# Side-chain swaps in a minibinder for an Oppiidae cytochrome b5 heme-binding domain protein

Target sequence: MSNNKSAKSYTIDEVAKHKTKDSLWIIISGEVFDVTKFVAKHPGGCDPIMNFAGKDATNAFVGTHSDNADKLKTQYKIGVIKKP

Starting binder, 69 residues: MHPLLRQMMGLISEFFKDKTLENIERIKRRFKELDKEVKAEGDEEVEDIFSLDVMFAEMSMEEEKLKLQ

The two are predicted to dock like this:
Amino acid sequence: MSNNKSAKSYTIDEVAKHKTKDSLWIIISGEVFDVTKFVAKHPGGCDPIMNFAGKDATNAFVGTHSDNADKLKTQYKIGVIKKP
Amino acid sequence: MHPLLRQMMGLISEFFKDKTLENIERIKRRFKELDKEVKAEGDEEVEDIFSLDVMFAEMSMEEEKLKLQ
């Protein structure tokens, strides 16, 4: 039943290299998001996003009780985390 | 910058200046009020930016709350 998309898989170490405004990836619930273009919309202030750059933000995400991350998943998802 | 997004950024700045649970709760209530204005504005780009920036801000607030454990 699982949906297998052609999404690429990444290691945690690969994601960790993408922690600047020029290339910014975040991990949430095993999914990898390239939010570089979103950050570019804020040329002077994306401090909350930078706190999670190159990191696994799952615990923070699930604690927010946010119901609406649809735009993140549809516009910025680039793949999933490879299990070690 | 759209005035509603400027208000959002001001609230985010207030969080970084005062990370108490009381201030976090106050700011989260203000985000909910501002969300109503954003939706009434009807500008899809403004709504997209607002929803993601607020999500990341609330994630940062959650990290602060976890430090208290």

The site on the target was largely helical. It combined nonpolar side chains (Ile26, Phe38, Ile49, Phe52, Phe61), a glycine-rich stretch from His42 to Pro48, and the charged Lys71. The binder met it mainly with helix 3, while helix 1 lay against target Gly45 and Pro48.

All structures and binding effects here are computed estimates, and none was measured. Each variant was built on, and compared with, the best design so far, called the baseline. Swaps always refer to binder residues.

## Ala57Glu

Binder Ala57, in helix 3, rested on target Pro48. With Ala57Glu, the binder was predicted to be far looser than the baseline. No reliable pose emerged, perhaps because a long, charged side chain could not fit where a methyl group had sat.

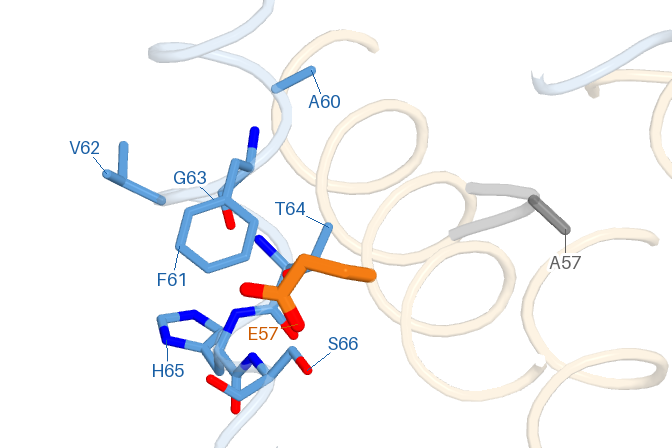
Ala57Glu laid onto the earlier pose near target Ala60 to Ser66, with the old side chain gray, the new one orange and target residues blue. Throughout, dashed lines are the polar contacts of just the one model drawn; the text goes by what most predictions agree on, which may be fewer bonds.

## Met9Ile + Glu44Ile

Binder Met9, in helix 1, touched target Gly45, while binder Glu44, in helix 3, had no stable partner. The variant behaved as a weaker binder in the model. The pose changed: Ile9 made no lasting contact, and Ile44 only grazed target Lys71. The shorter, branched isoleucine may have lacked methionine's reach.

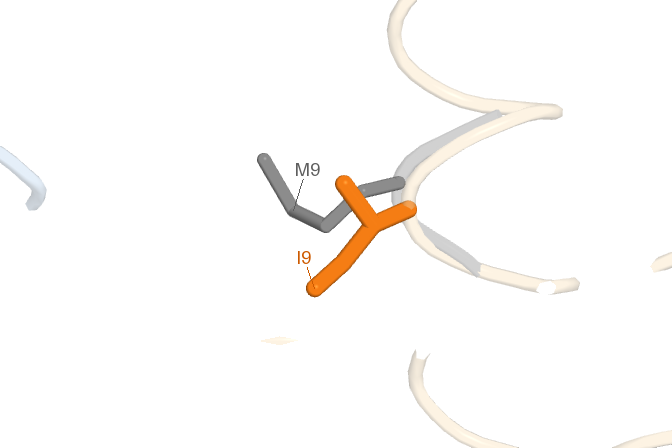
Met9Ile, with the old binder laid onto the new pose and no target residue close enough to draw.

## Met59Trp

Binder Met59, in helix 3, lay against target Phe52, Ala60, Phe61 and Thr64. With tryptophan, predicted binding deteriorated. The ring also reached target Ile26, Ile28 and Ala57 and hydrogen-bonded to Thr64, while binder Asp53 left target Phe38. The added contacts do not explain the decline, though bulk may have displaced the helix.

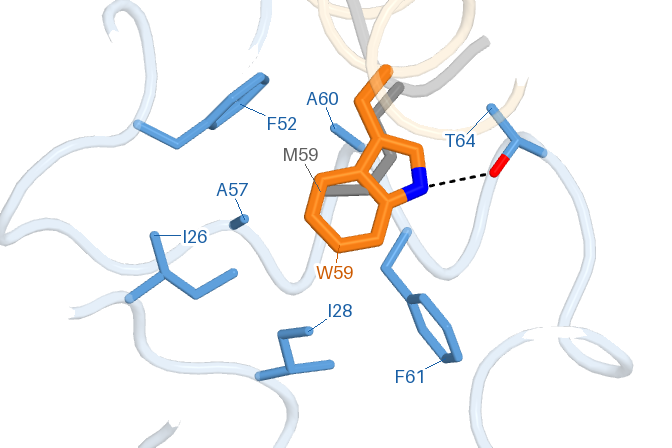
Met59Trp among target Ile26, Ile28, Phe52, Phe61 and Thr64.

## Glu44Arg

Consider Glu44Arg, a charge reversal at a position with no steady contact. Expected affinity was essentially neither raised nor lowered, and the swap was not kept. Arginine also found no lasting partner, which probably explains the indifference.

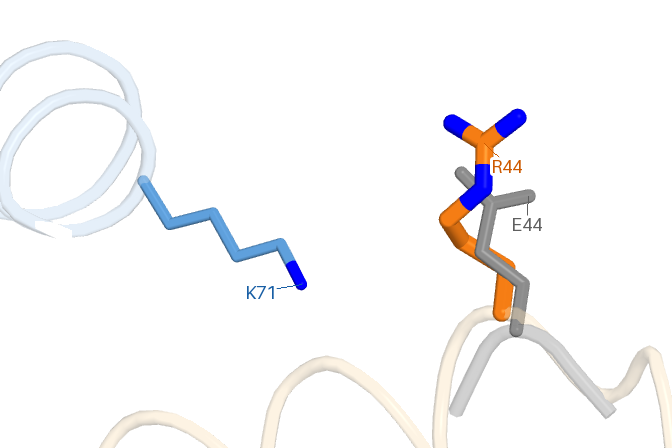
Glu44Arg near target Lys71.

## Asp53Phe + Met55Tyr

In helix 3, binder Asp53 touched target Phe38 and hydrogen-bonded to target His42, while binder Met55 met target Phe61. The two swaps gave a much looser predicted binder, with no dependable pose. The loss of a polar group or crowding by either ring could have been responsible.

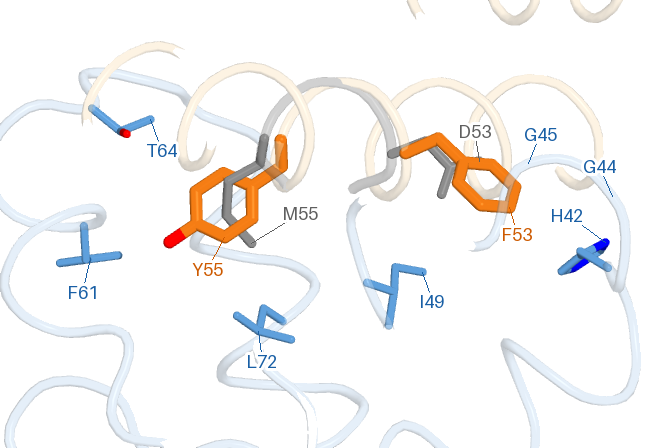
Asp53Phe + Met55Tyr near target His42, Gly45, Ile49 and Phe61.

## Glu58Phe + Glu62Met

Both helix 3 glutamates touched target Thr64, and Glu62 also met target Ala60 and Gly63. This variant was modelled as a severely compromised binder and could not be placed with confidence. Large nonpolar groups may have been a poor match for this patch of small and polar residues.

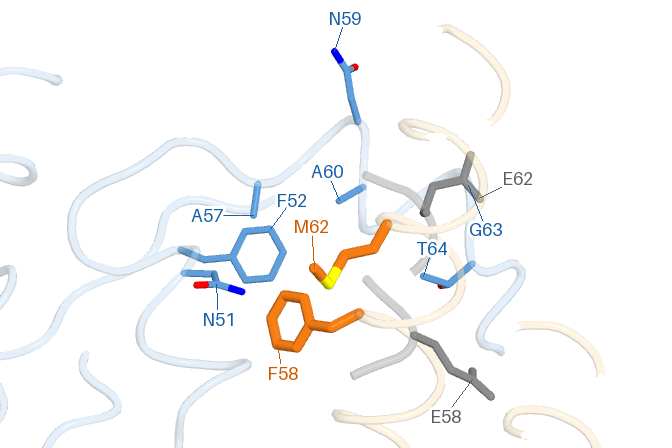
Glu58Phe + Glu62Met laid onto the earlier pose near target Ala60, Gly63 and Thr64.

## Phe16Tyr

Binder Phe16, in helix 1, leaned on target Pro48. With tyrosine, computed binding improved, and the swap entered the baseline. Tyr16 kept target Pro48 and added Asp47, while binder Glu63 gained a hydrogen bond to target Asn51. The hydroxyl probably suited the polar neighbour without disturbing the ring's packing.

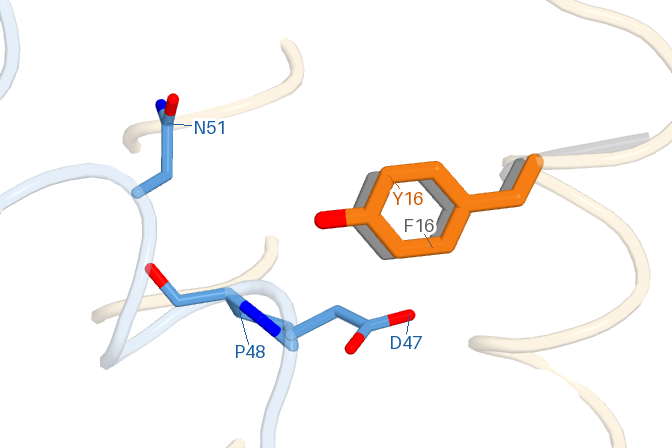
Phe16Tyr beside target Asp47, Pro48 and Asn51.

## Asp53His + Glu58Arg

Consider these swaps together, where binder Asp53 met target Phe38 and His42 and binder Glu58 now only brushed target Thr64. Predicted affinity rose, and both were carried forward.

His53 packed against target Phe38, His42 and Gly45 and hydrogen-bonded to the backbone of the last two. Arg58 settled on target Thr64, and binder Met9 and Ile12 reached target Gly44 and Gly45, respectively. Histidine's polar ring plausibly suited the accessible backbone around these glycines, although neither swap was tested alone.

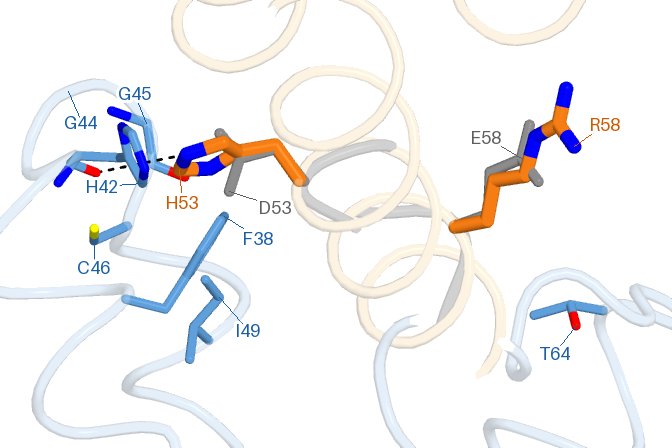
Asp53His + Glu58Arg with target Phe38, His42, Gly45 and Thr64.

## Leu52Gly + Phe56Trp

In helix 3, binder Leu52 touched target Phe38, Leu72 and Tyr76, and binder Phe56 touched target Ile26, Pro48 and Ile49. The resulting binder was predicted to be far looser. Gly52 barely reached target Phe38, Trp56 added that residue to its contacts, and helix 1 lost some packing. Glycine probably left a cavity and destabilized the helix, though tryptophan's bulk may have contributed.

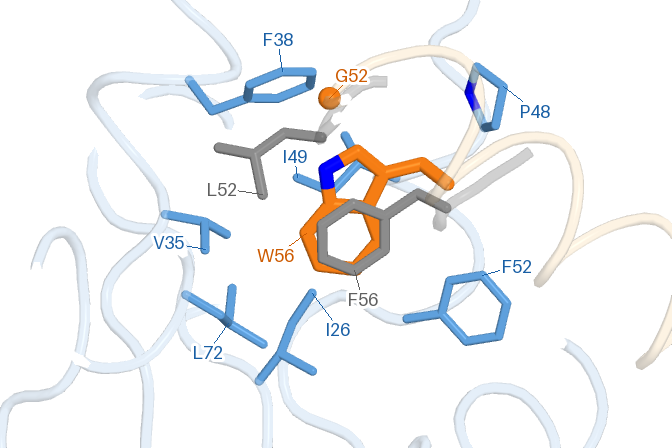
Leu52Gly + Phe56Trp among target Ile26, Phe38, Ile49 and Leu72.

## Glu63Gly

Binder Glu63, in helix 3, hydrogen-bonded to target Asn51 and lay on target Phe52. The glycine variant behaved as a much weaker binder in the prediction. Both contacts vanished, as did the bond from binder His53 to target His42. Glutamate had probably anchored this end of the helix.

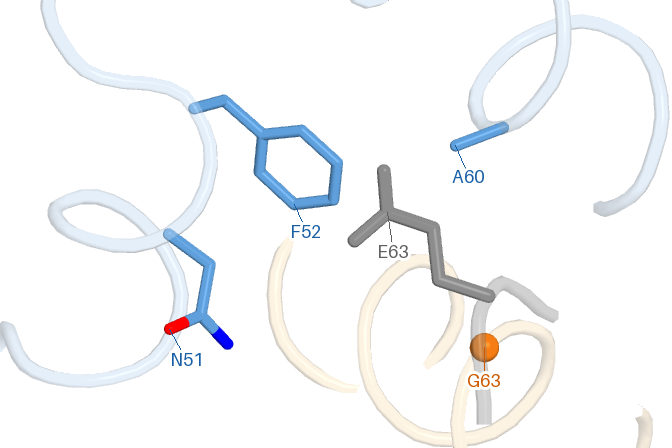
Glu63Gly near target Asn51, Phe52 and Ala60.

## Tyr16Trp

Binder Tyr16 covered target Asp47 and Pro48. With tryptophan, modelled binding deteriorated sharply. Trp16 kept both and added target Asn51, but binder Ile12 lost target Gly45, and binder His53 lost its bond to target His42. The larger ring may have levered the binder away from that loop.

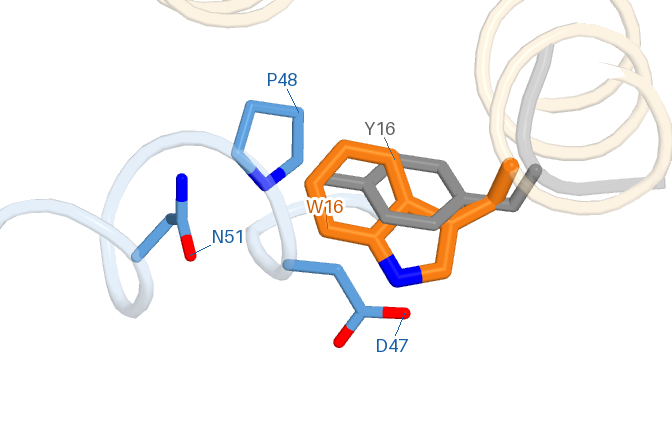
Tyr16Trp beside target Asp47, Pro48 and Asn51.

## Tyr16Arg + Arg58Met

Consider replacing the same tyrosine along with binder Arg58, which rested on target Thr64. Expected affinity was greatly lowered. Met58 retained its partner, but Arg16 traded target Asp47 and Pro48 for Cys46, and binder His53 lost part of its hold on the loop. Losing the ring against the proline was a plausible cause, though it was not isolated.

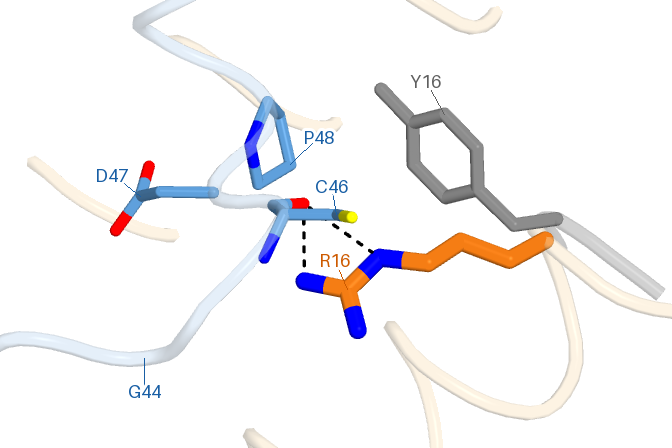
Tyr16Arg near target Gly44, Cys46, Asp47 and Pro48.

## Ile12Lys + Asp48Glu

Binder Ile12, in helix 1, touched target Gly45 and Pro48, and binder Asp48, in helix 3, formed a salt bridge with target Lys71. Together the swaps gave a far looser computed binder. Lys12 kept only target Pro48. Glu48 still touched target Lys71 and hydrogen-bonded to target Tyr76, but the salt bridge was gone. Either that loss or the new charge beside proline could have been costly.

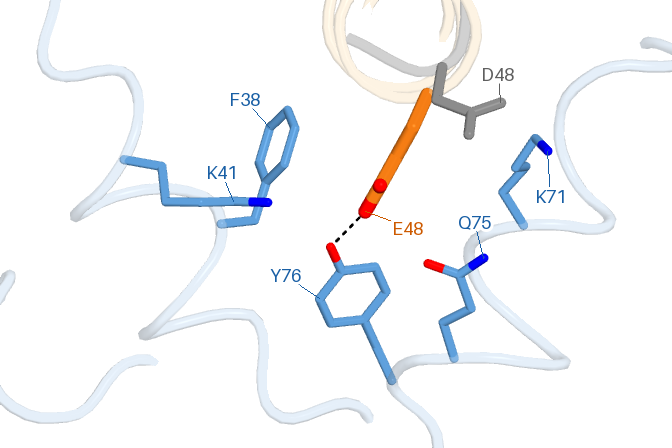
Asp48Glu near target Lys41, Lys71 and Tyr76.

## Ile12Leu

Here binder Ile12, on target Gly45 and Pro48, became its isomer. The variant was predicted to be a badly compromised binder. Leu12 made no stable contact, and the hydrogen bonds to target His42 and Asn51 disappeared. Since size and hydrophobicity hardly changed, isoleucine's branching near the backbone probably mattered.

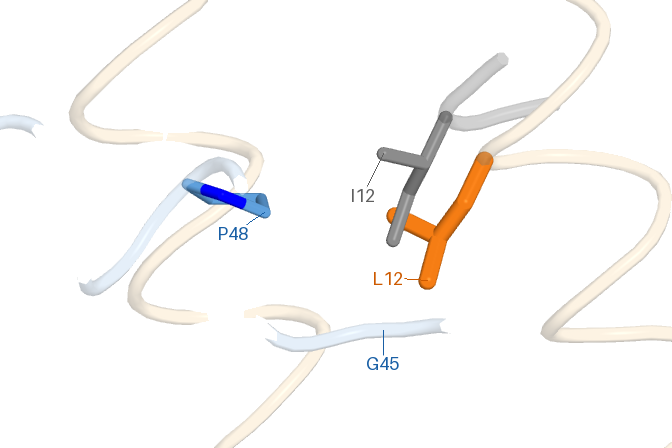
Ile12Leu near target Gly45 and Pro48.

## Leu52Met + Leu66Met

Binder Leu52 sat against target Phe38, Leu72 and Tyr76, while binder Leu66, late in helix 3, had no steady partner. Predicted binding improved, and both methionines joined the baseline. Met52 kept the same neighbours, and Met66 skimmed target Asn59 and Ala60. A flexible chain may have fitted the pocket better, but the contacts do not show which swap helped.

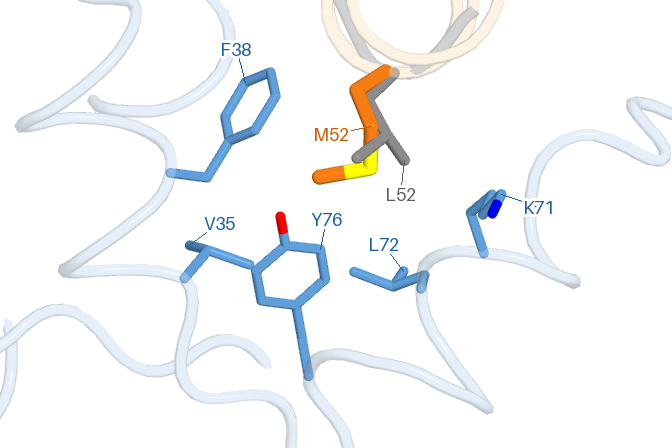
Leu52Met among target Val35, Phe38, Leu72 and Tyr76.

## Met52Phe + Glu62Asn

Consider changing Met52 in that pocket together with binder Glu62, then touching target Gly63. Computed affinity fell steeply. Phe52 added target Val35 and Ile49, Asn62 only grazed target Ala60 and Thr64, and binder Ser60 left target Pro48. The rigid ring may have overfilled the pocket, or the glutamate may have been needed.

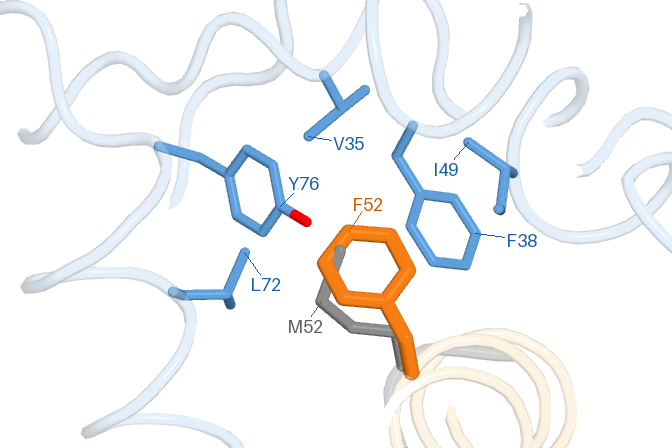
Met52Phe among target Val35, Phe38, Ile49, Leu72 and Tyr76.

## Met55Leu + Glu62His

Binder Met55 touched target Phe61, and binder Glu62 touched target Gly63. The variant was predicted to bind about as tightly as the baseline and was not adopted. Both contacts survived, and Leu55 also reached target Ala69 and Leu72. The new side chains apparently filled much the same roles as the old.

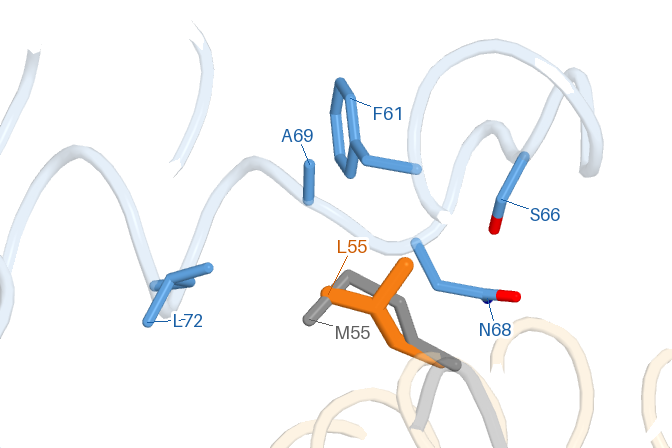
Met55Leu near target Phe61, Ala69 and Leu72.

## Ser60Asn

Binder Ser60, in helix 3, rested on target Pro48. The asparagine variant behaved as a poorer binder in the model. Asn60 hydrogen-bonded to target Asn51 and the Pro48 backbone and touched target Phe52. However, binder Ile12, Tyr16 and Asp48 lost their packing against target Gly45, Asp47 and Lys71, respectively. Making room for the amide probably cost more than its bonds returned.

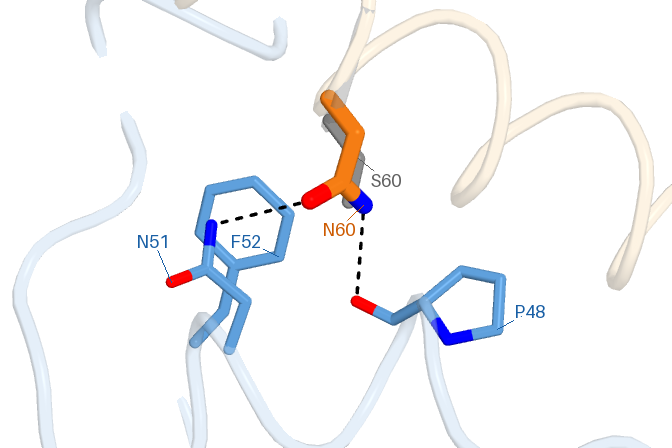
Ser60Asn beside target Pro48, Asn51 and Phe52.

## The final design and what the target wants

The best design carried Phe16Tyr + Leu52Met + Asp53His + Glu58Arg + Leu66Met and was predicted to bind far better than the start.

Final sequence: MHPLLRQMMGLISEFYKDKTLENIERIKRRFKELDKEVKAEGDEEVEDIFSMHVMFARMSMEEEKMKLQ

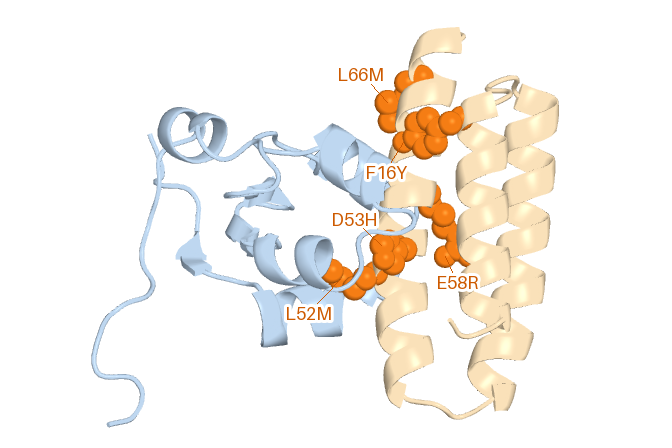
The final complex, with the target pale blue, the binder pale orange and the changed side chains as orange spheres.

The predictions favored a nonpolar face on binder helix 3, with Met52 against target Phe38, Leu72 and Tyr76, Phe56 against target Ile26 and Ile49, and Met55 and Met59 against target Phe61. Around target Pro48, they favored particular shapes on the binder: isoleucine at 12, tyrosine at 16, and small residues at 57 and 60.

The favored polar anchors were binder His53 on the backbone of target His42, Gly44 and Gly45, binder Asp48 on target Lys71, and binder Glu63 on target Asn51. Support for binder positions 48, 52, 53, 55 and 56 came only from contacts and paired swaps. The binder tolerated arginine at 44, and leucine at 55 together with histidine at 62.

The predictions argued against glycine at contact positions, new charges facing target Pro48, and bulkier rings where packing already existed. They favored preserving the fit of both helices, since extra contacts at one position often came with losses elsewhere.